A proline in a loop, flanked by a tyrosine and a phenylalanine, marks this site on a bacterial adenylate cyclase. Beside it runs a helix bearing both greasy and charged side chains.

Target sequence: MKFLVVDDEKDVEMLFRQKFRKEIRSGAVELEFAFSGQEALDILENTQPPEVMYIFSDINMPGMTGLQLLEKVKEKFPEIQVSMISAYGDTENHDKAMSSGAKEFFIKPIDFNTLRNEVEQMLKEQT

Starting binder, an 84-residue minibinder: SDEDYDRSDEAEEEVRKFLKEKVKEILAKKKDDKELVKKFYEEAKKLIAKKLKGVDPKLKEVGTRYLLSLVAVRFKLAIKKINQ

This is the structural model for those sequences.
Amino acid sequence: MKFLVVDDEKDVEMLFRQKFRKEIRSGAVELEFAFSGQEALDILENTQPPEVMYIFSDINMPGMTGLQLLEKVKEKFPEIQVSMISAYGDTENHDKAMSSGAKEFFIKPIDFNTLRNEVEQMLKEQT
Amino acid sequence: SDEDYDRSDEAEEEVRKFLKEKVKEILAKKKDDKELVKKFYEEAKKLIAKKLKGVDPKLKEVGTRYLLSLVAVRFKLAIKKINQ
Repeated sequence: MKFLVVDDEKDVEMLFRQKFRKEIRSGAVELEFAFSGQEALDILENTQPPEVMYIFSDINMPGMTGLQLLEKVKEKFPEIQVSMISAYGDTENHDKAMSSGAKEFFIKPIDFNTLRNEVEQMLKEQT
Repeated sequence: SDEDYDRSDEAEEEVRKFLKEKVKEILAKKKDDKELVKKFYEEAKKLIAKKLKGVDPKLKEVGTRYLLSLVAVRFKLAIKKINQ
């Protein structure tokens, strides 16, 4: 299963690769990273249909925000599920994300125990 | 290295155990005790530094920032509950 992670902070890539290292090594998970909303769209448009099945995106990014990315993904790639990641205390963006069709809303710092459990559930549903 | 990644995971486990104990103590105060919270944050910094000693410098830097942010958010949530 291929996931796209969108966050302008490079530390986020290192954390995701560390926390999912076993699933990546086994081939159960493939992680691709974009450091902007526009880079994420470019990656999604690189193949037809896109191989990405699930997006984890930060909301607060320079240029295209995560909410804008969510709207564009739901319009162009409605089969791709999108979860939002936000700073602590950002309740207004929670309601906007959920009303725009986000699957889930996570608060930074990411709880990788919770996130790994969600990924494991998705992998079981794939069978 | 896998050893450094394992040590980083162990550090997170220790931080989560520390948080369980210290969040209970913060909540038991039933008021915002800023000095207690500051003391526990400094204890968390020492715990993380000890657990990540000798780990790859970049992994230590990223891991320390992540674990301290986890501590900070958990303490903020505890104080928010007191103020409800």

All structures and binding effects here are model predictions, not experimental findings. The binder meets the target with its first and third helices. Each step mutates the incumbent, the best binder so far, and is judged against it.

Step 1. On the third helix, Leu70 rests against the target's Pro109. What does isoleucine in place of Leu70 do?

Result: A predicted gain, and a new incumbent. Ile70 still meets Pro109, while binder Arg16 loses its salt bridge to target Asp111. The branched shape may fit the ring better, but the contacts don't explain the gain.

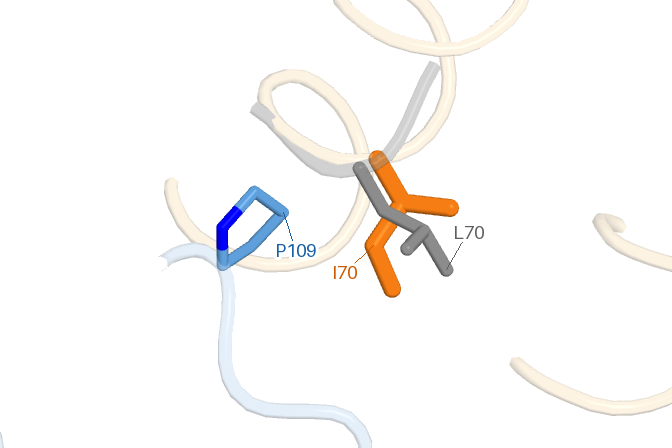
Isoleucine in place of Leu70 beside Pro109, with the old side chain gray, the new one orange and the target blue. In every panel, a dashed line is a polar contact in that particular model; the text goes by what most predictions agree on, which may be fewer bonds.

Step 2. What about threonine in place of Lys58, isoleucine in place of Val62 and arginine in place of Tyr66? On the target, Lys58 and Val62 touch Asp11 and Met14, Val62 also reaches Leu15, and Tyr66 lies against Leu15, Pro109 and Phe112 while hydrogen-bonding to Ile110's backbone.

Result: This scores below the incumbent. Thr58 cannot salt-bridge to Asp11, Ile62 misses Leu15, and Arg66 leaves Pro109 and brings positive charge near the target's Lys19. Any of these could contribute.

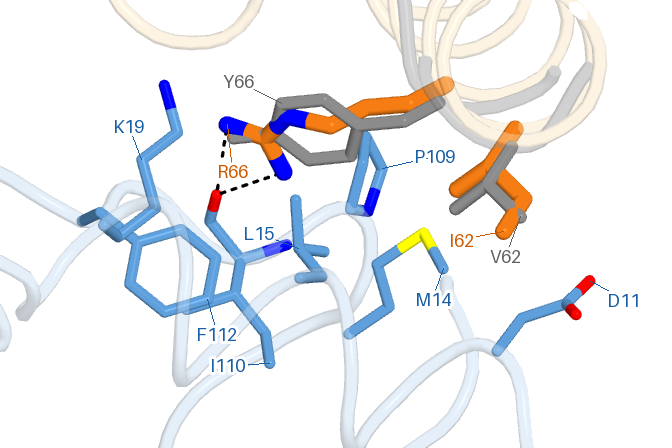
Arginine in place of Tyr66 and isoleucine in place of Val62, near target Asp11, Met14, Leu15, Lys19 and Phe112.

Step 3. Arg65 salt-bridges to target Asp11, and Ile70 contacts target Pro109. How do asparagine in place of Arg65 and threonine in place of Ile70 fare?

Result: About level, so the incumbent stays. Asn65 has no stable partner and Thr70 only grazes Pro109, but binder Arg16 regains target Asp111, perhaps compensating.

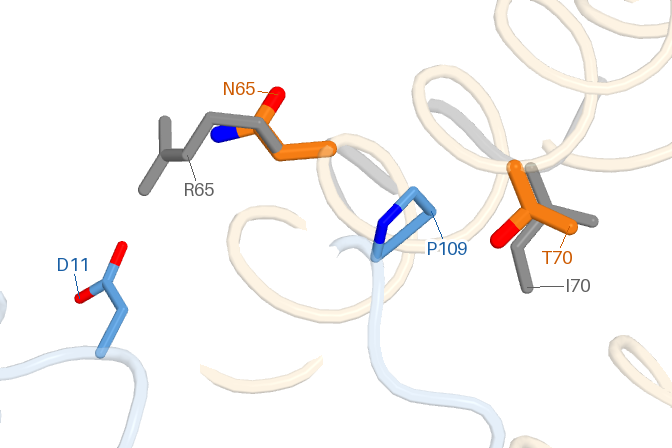
Threonine in place of Ile70 and asparagine in place of Arg65, with target Pro109 and Asp11.

Step 4. What follows from glutamate in place of Asp9, isoleucine in place of Leu59 and isoleucine in place of Arg65? First-helix Asp9 bonds with the target's Gln18, Lys19 and Arg21, Leu59 touches its Met14, and Arg65 pairs with its Asp11.

Result: A large predicted loss. The binder's Glu9 keeps only Arg21, and both isoleucines make glancing contact. Binder Glu61 also sits near the like-charged Asp11, so weaker charge pairing is a plausible cause.

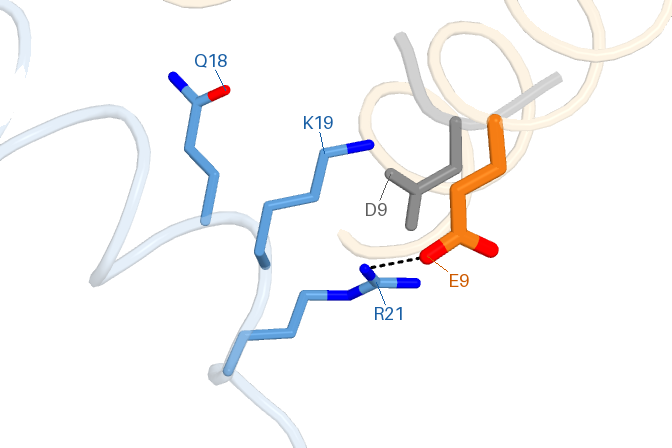
Glutamate in place of Asp9, facing target Gln18, Lys19 and Arg21.

Step 5. Asp6, on the first helix, forms a salt bridge with target Arg21. What happens with tyrosine in place of Asp6?

Result: The design scores below the incumbent. Tyr6 finds no lasting contact, and binder Ser8 and Asp9 lose their hydrogen bonds to target Gln18. The bridge probably helped to seat this helix.

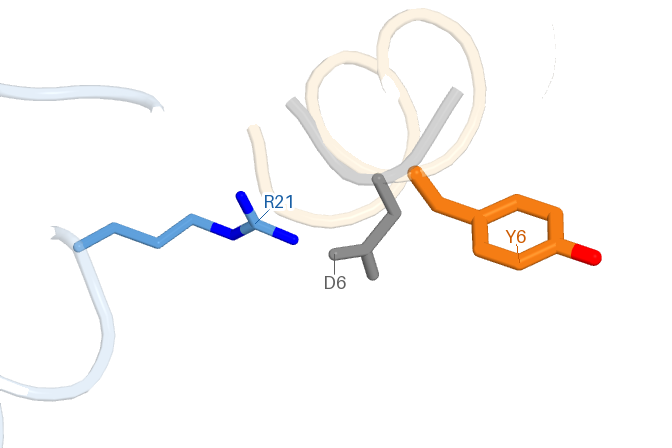
Tyrosine in place of Asp6, near target Arg21.

Step 6. Tyr5 leans on the target's Gln18 and Arg21, while Leu77 currently has no stable contact. What of aspartate in place of Tyr5 and valine in place of Leu77?

Result: The pair scores above the incumbent and replaces it. Asp5 keeps both contacts, adding a backbone hydrogen bond with Gln18 and a salt bridge to Arg21. Val77 meets target Tyr88. Either mutation could account for the gain.

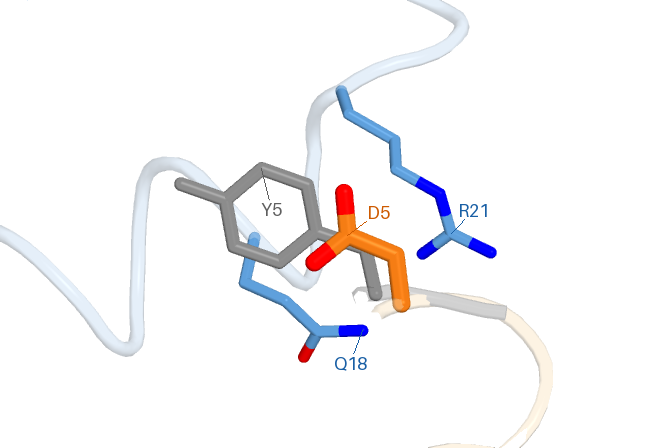
Aspartate in place of Tyr5, with target Gln18 and Arg21.

Step 7. Asp6 and Glu12 pair with the target's Arg21 and Lys19, respectively. What is the effect of glutamine in place of each?

Result: The predicted loss is large. Both bridges vanish and the binder shifts, bringing Gln12 against target Pro109 and Phe112. These acids likely help hold the first helix in register.

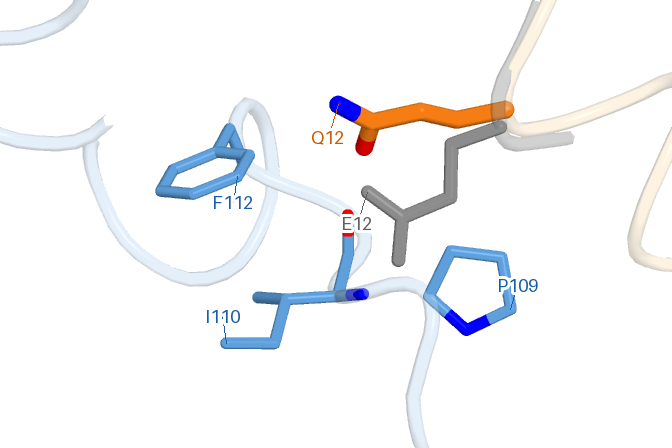
Glutamine in place of Glu12 near target Pro109, Ile110 and Phe112, with the old binder laid onto the new pose.

Step 8. How does the binder take glutamate in place of Asp6, methionine in place of Leu59 and alanine in place of Val73? On the target, Asp6 pairs with Arg21, Leu59 now just brushes Met14 and Gln18, and Val73 spans Tyr88 and Pro109.

Result: A predicted loss. Glu6 hardly reaches Arg21, Met59 stays marginal, and Ala73 seems too short for Tyr88. Binder Asp5 and Asp9 also lose their hydrogen bonds with Gln18.

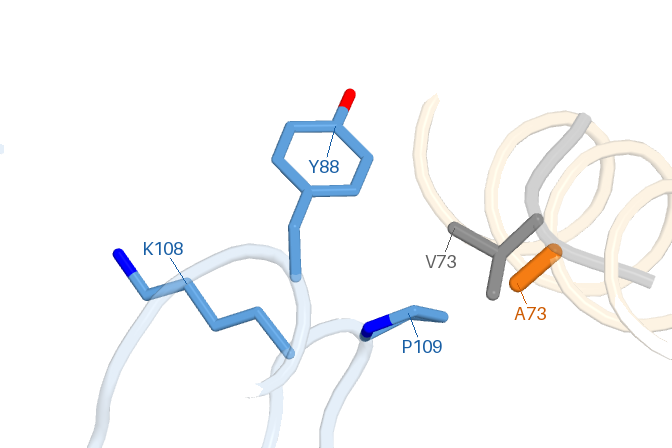
Alanine in place of Val73, beside target Tyr88, Lys108 and Pro109.

Step 9. Asp2 pairs with target Arg25, Asp5 engages target Gln18 and Arg21, and Tyr66 covers the patch around target Phe112. What comes of asparagine in place of Asp2, glutamine in place of Asp5 and methionine in place of Tyr66?

Result: It scores far below the incumbent, and the binder cannot be placed reliably. Removing negative charge and an aromatic ring together may weaken both helices' hold.

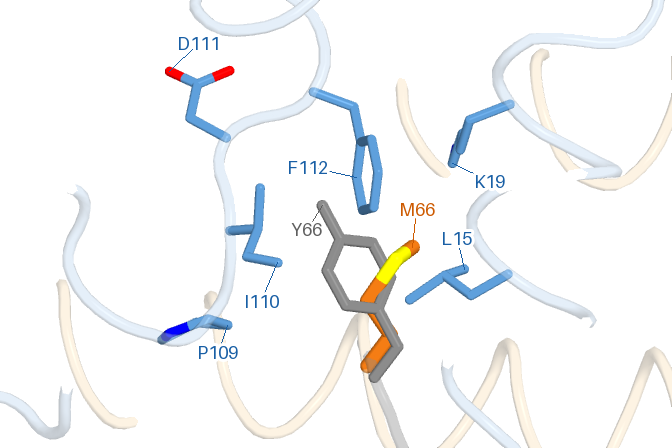
Methionine in place of Tyr66, with target Leu15, Pro109, Ile110 and Phe112.

Step 10. Asp5 and Asp6 both salt-bridge to target Arg21, and Asp5 also bonds with target Gln18. What about phenylalanine in place of Asp5 and glutamate in place of Asp6?

Result: This brings a predicted loss. Phe5 lies against both residues without polar bonds, Glu6 only skims Arg21, and binder Lys58 loses target Asp11. Ring contact apparently cannot make up for the missing charge pairs.

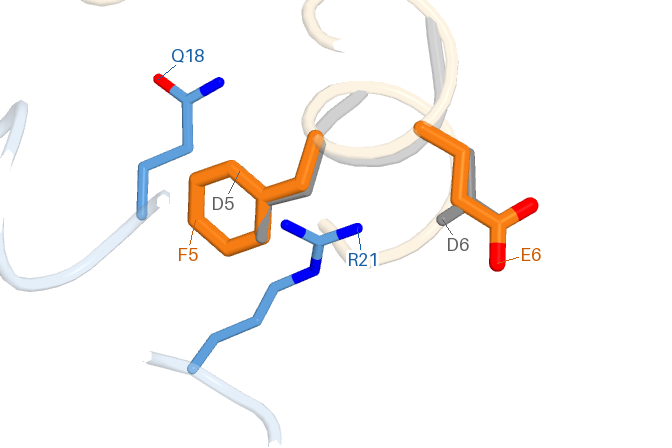
Phenylalanine in place of Asp5 and glutamate in place of Asp6, by target Gln18 and Arg21.

Step 11. Asp2 pairs with the target's Arg25, while Ser8 grazes its Gln18 and Lys80 its Tyr88. How do glutamate in place of Asp2, alanine in place of Ser8 and glutamate in place of Lys80 compare?

Result: They score above the incumbent and are carried forward. Glu2 keeps the bridge and Ala8 remains peripheral. Glu80 lies against Tyr88 and hydrogen-bonds to it, a likely though unisolated source of the gain.

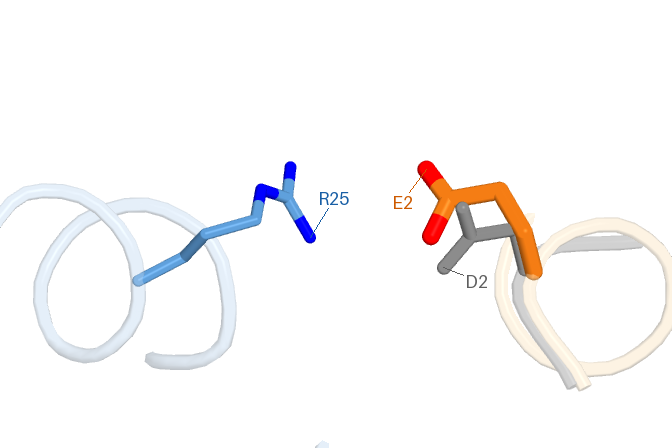
Glutamate in place of Asp2, with target Arg25.

Step 12. What happens with valine in place of Tyr66, alanine in place of Val73 and tryptophan in place of Lys76? Tyr66 and Val73 both meet target Pro109, and Val73 and Lys76 both meet target Tyr88.

Result: A large predicted loss, with no trustworthy binding position. Shrinking two side chains while enlarging another probably spoils the third helix's fit.

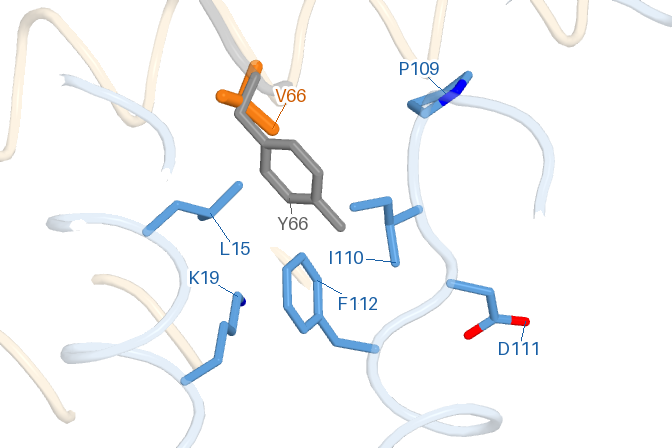
Valine in place of Tyr66, with target Leu15, Pro109, Ile110 and Phe112.

Step 13. Asp6, Arg65 and Lys76 contact the target's Arg21, Asp11 and Tyr88, respectively. What do glutamate in place of Asp6, lysine in place of Arg65 and glutamate in place of Lys76 do?

Result: Essentially no change, and the incumbent stands. Lys65 bridges to target Glu9 as well as Asp11, and Glu76 still touches Tyr88. Glu6 meets Arg21 only faintly, but binder Glu2 picks it up, which may offset that.

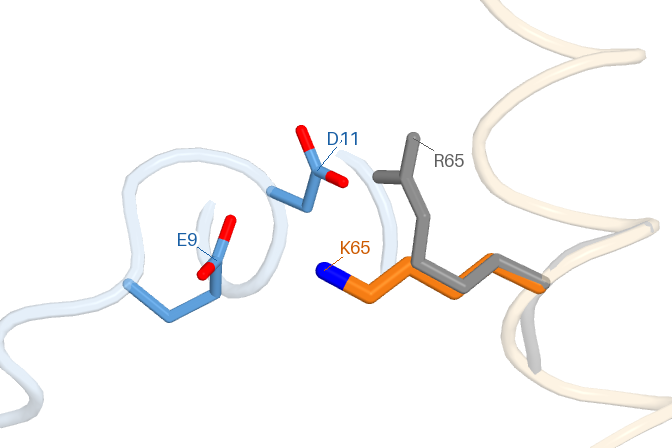
Lysine in place of Arg65, near target Glu9 and Asp11.

Step 14. Val62 sits against target Asp11 and Met14, and Val73 against target Tyr88 and Pro109. What of asparagine in place of Val62 and leucine in place of Val73?

Result: The pair scores far below the incumbent. Leu73 keeps its partners, while Asn62 hydrogen-bonds to Asp11's backbone but leaves Met14. A polar amide probably suits that greasy spot poorly.

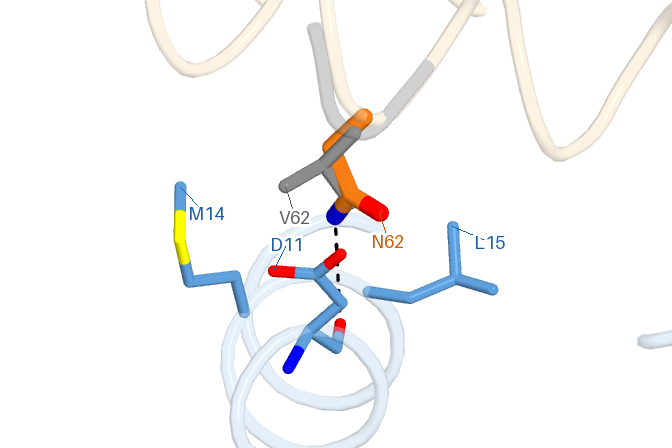
Asparagine in place of Val62, with target Asp11, Met14 and Leu15.

Step 15. What follows from lysine in place of Asp9, tyrosine in place of Arg65 and tyrosine in place of Glu80? On the target, the old residues bond with Gln18, Lys19 and Arg21, with Asp11, and with Tyr88, respectively.

Result: The predicted loss is large, and no dependable complex emerges. Repulsion of binder Lys9 by Lys19 and Arg21 is plausible, though the tyrosines may share the blame.

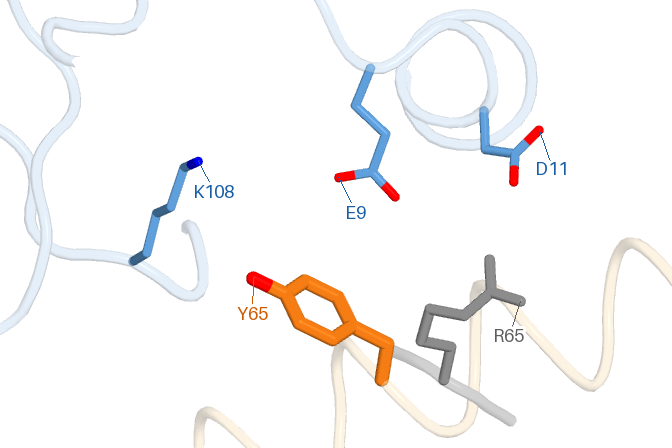
Tyrosine in place of Arg65, near target Glu9, Asp11 and Lys108.

Step 16. Val62 contacts target Asp11 and Met14, and Glu80 bonds with target Tyr88. How does asparagine in place of Val62 fare alongside histidine in place of Glu80?

Result: Far below the incumbent. Asn62 retains only a hydrogen bond to Asp11's backbone, and His80 lets go of Tyr88. Both designs with Asn62 fall sharply, which casts suspicion on it without isolating it.

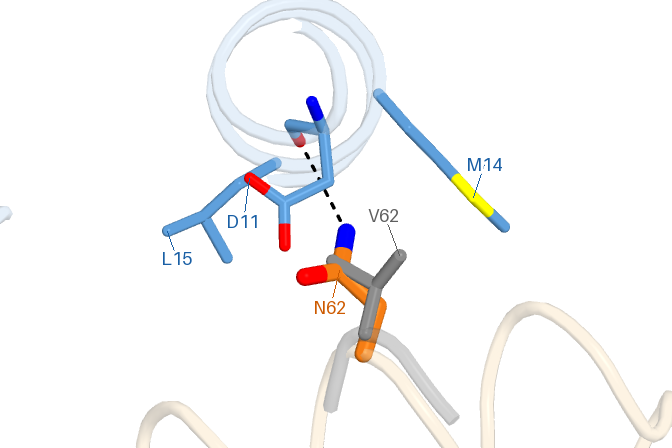
Asparagine in place of Val62, beside target Asp11, Met14 and Leu15.

Step 17. Asp5 touches target Gln18 and Arg21, and Ile70 touches target Pro109. What about asparagine in place of Asp5 and lysine in place of Ile70?

Result: A predicted loss. Both positions keep their contacts, so these offer no explanation. Less negative charge near Arg21, or a charged group beside the proline, may be responsible.

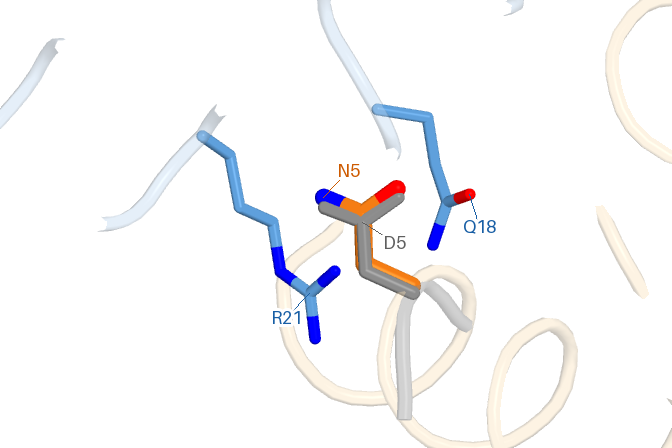
Asparagine in place of Asp5, with target Gln18 and Arg21.

The best design combines the mutations of steps 1, 6 and 11. It scores far above the start, with a confidently predicted interface.

Final sequence: SEEDDDRADEAEEEVRKFLKEKVKEILAKKKDDKELVKKFYEEAKKLIAKKLKGVDPKLKEVGTRYLLSIVAVRFKVAIEKINQ

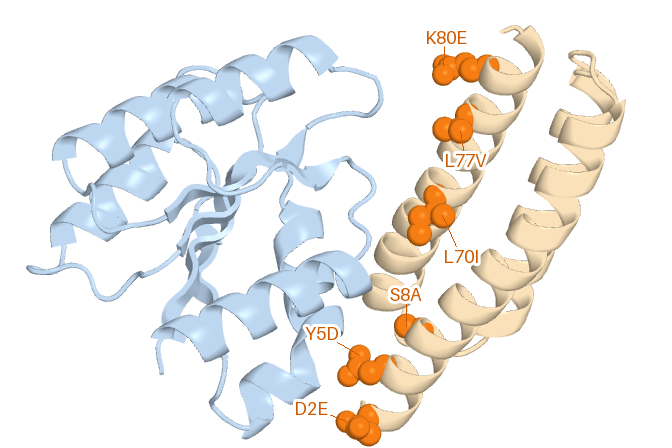
The final complex, with the target pale blue, the binder pale orange and side chains that differ from the start as orange spheres.

For this target, the predictions favor an acidic first helix: binder Glu2, Asp5, Asp6, Asp9 and Glu12 facing the target's Gln18, Lys19, Arg21 and Arg25. Aspartate reaches its partners better than glutamate at positions 6 and 9.

On the third helix, they favor nonpolar Val62 against target Met14, aromatic Tyr66 over target Leu15, Pro109 and Phe112, and branched Ile70 and Val73 against that proline. Binder Val77 and Glu80 engage target Tyr88. Positive side chains at 58 and 65 complement target Asp11, though positions 65 and 76 tolerate some change.

The predictions argue against removing or reversing the first helix's negative charges, putting asparagine at 62, replacing Tyr66 or shrinking Val73. Most of that evidence comes from combined mutations, so each position's share remains uncertain.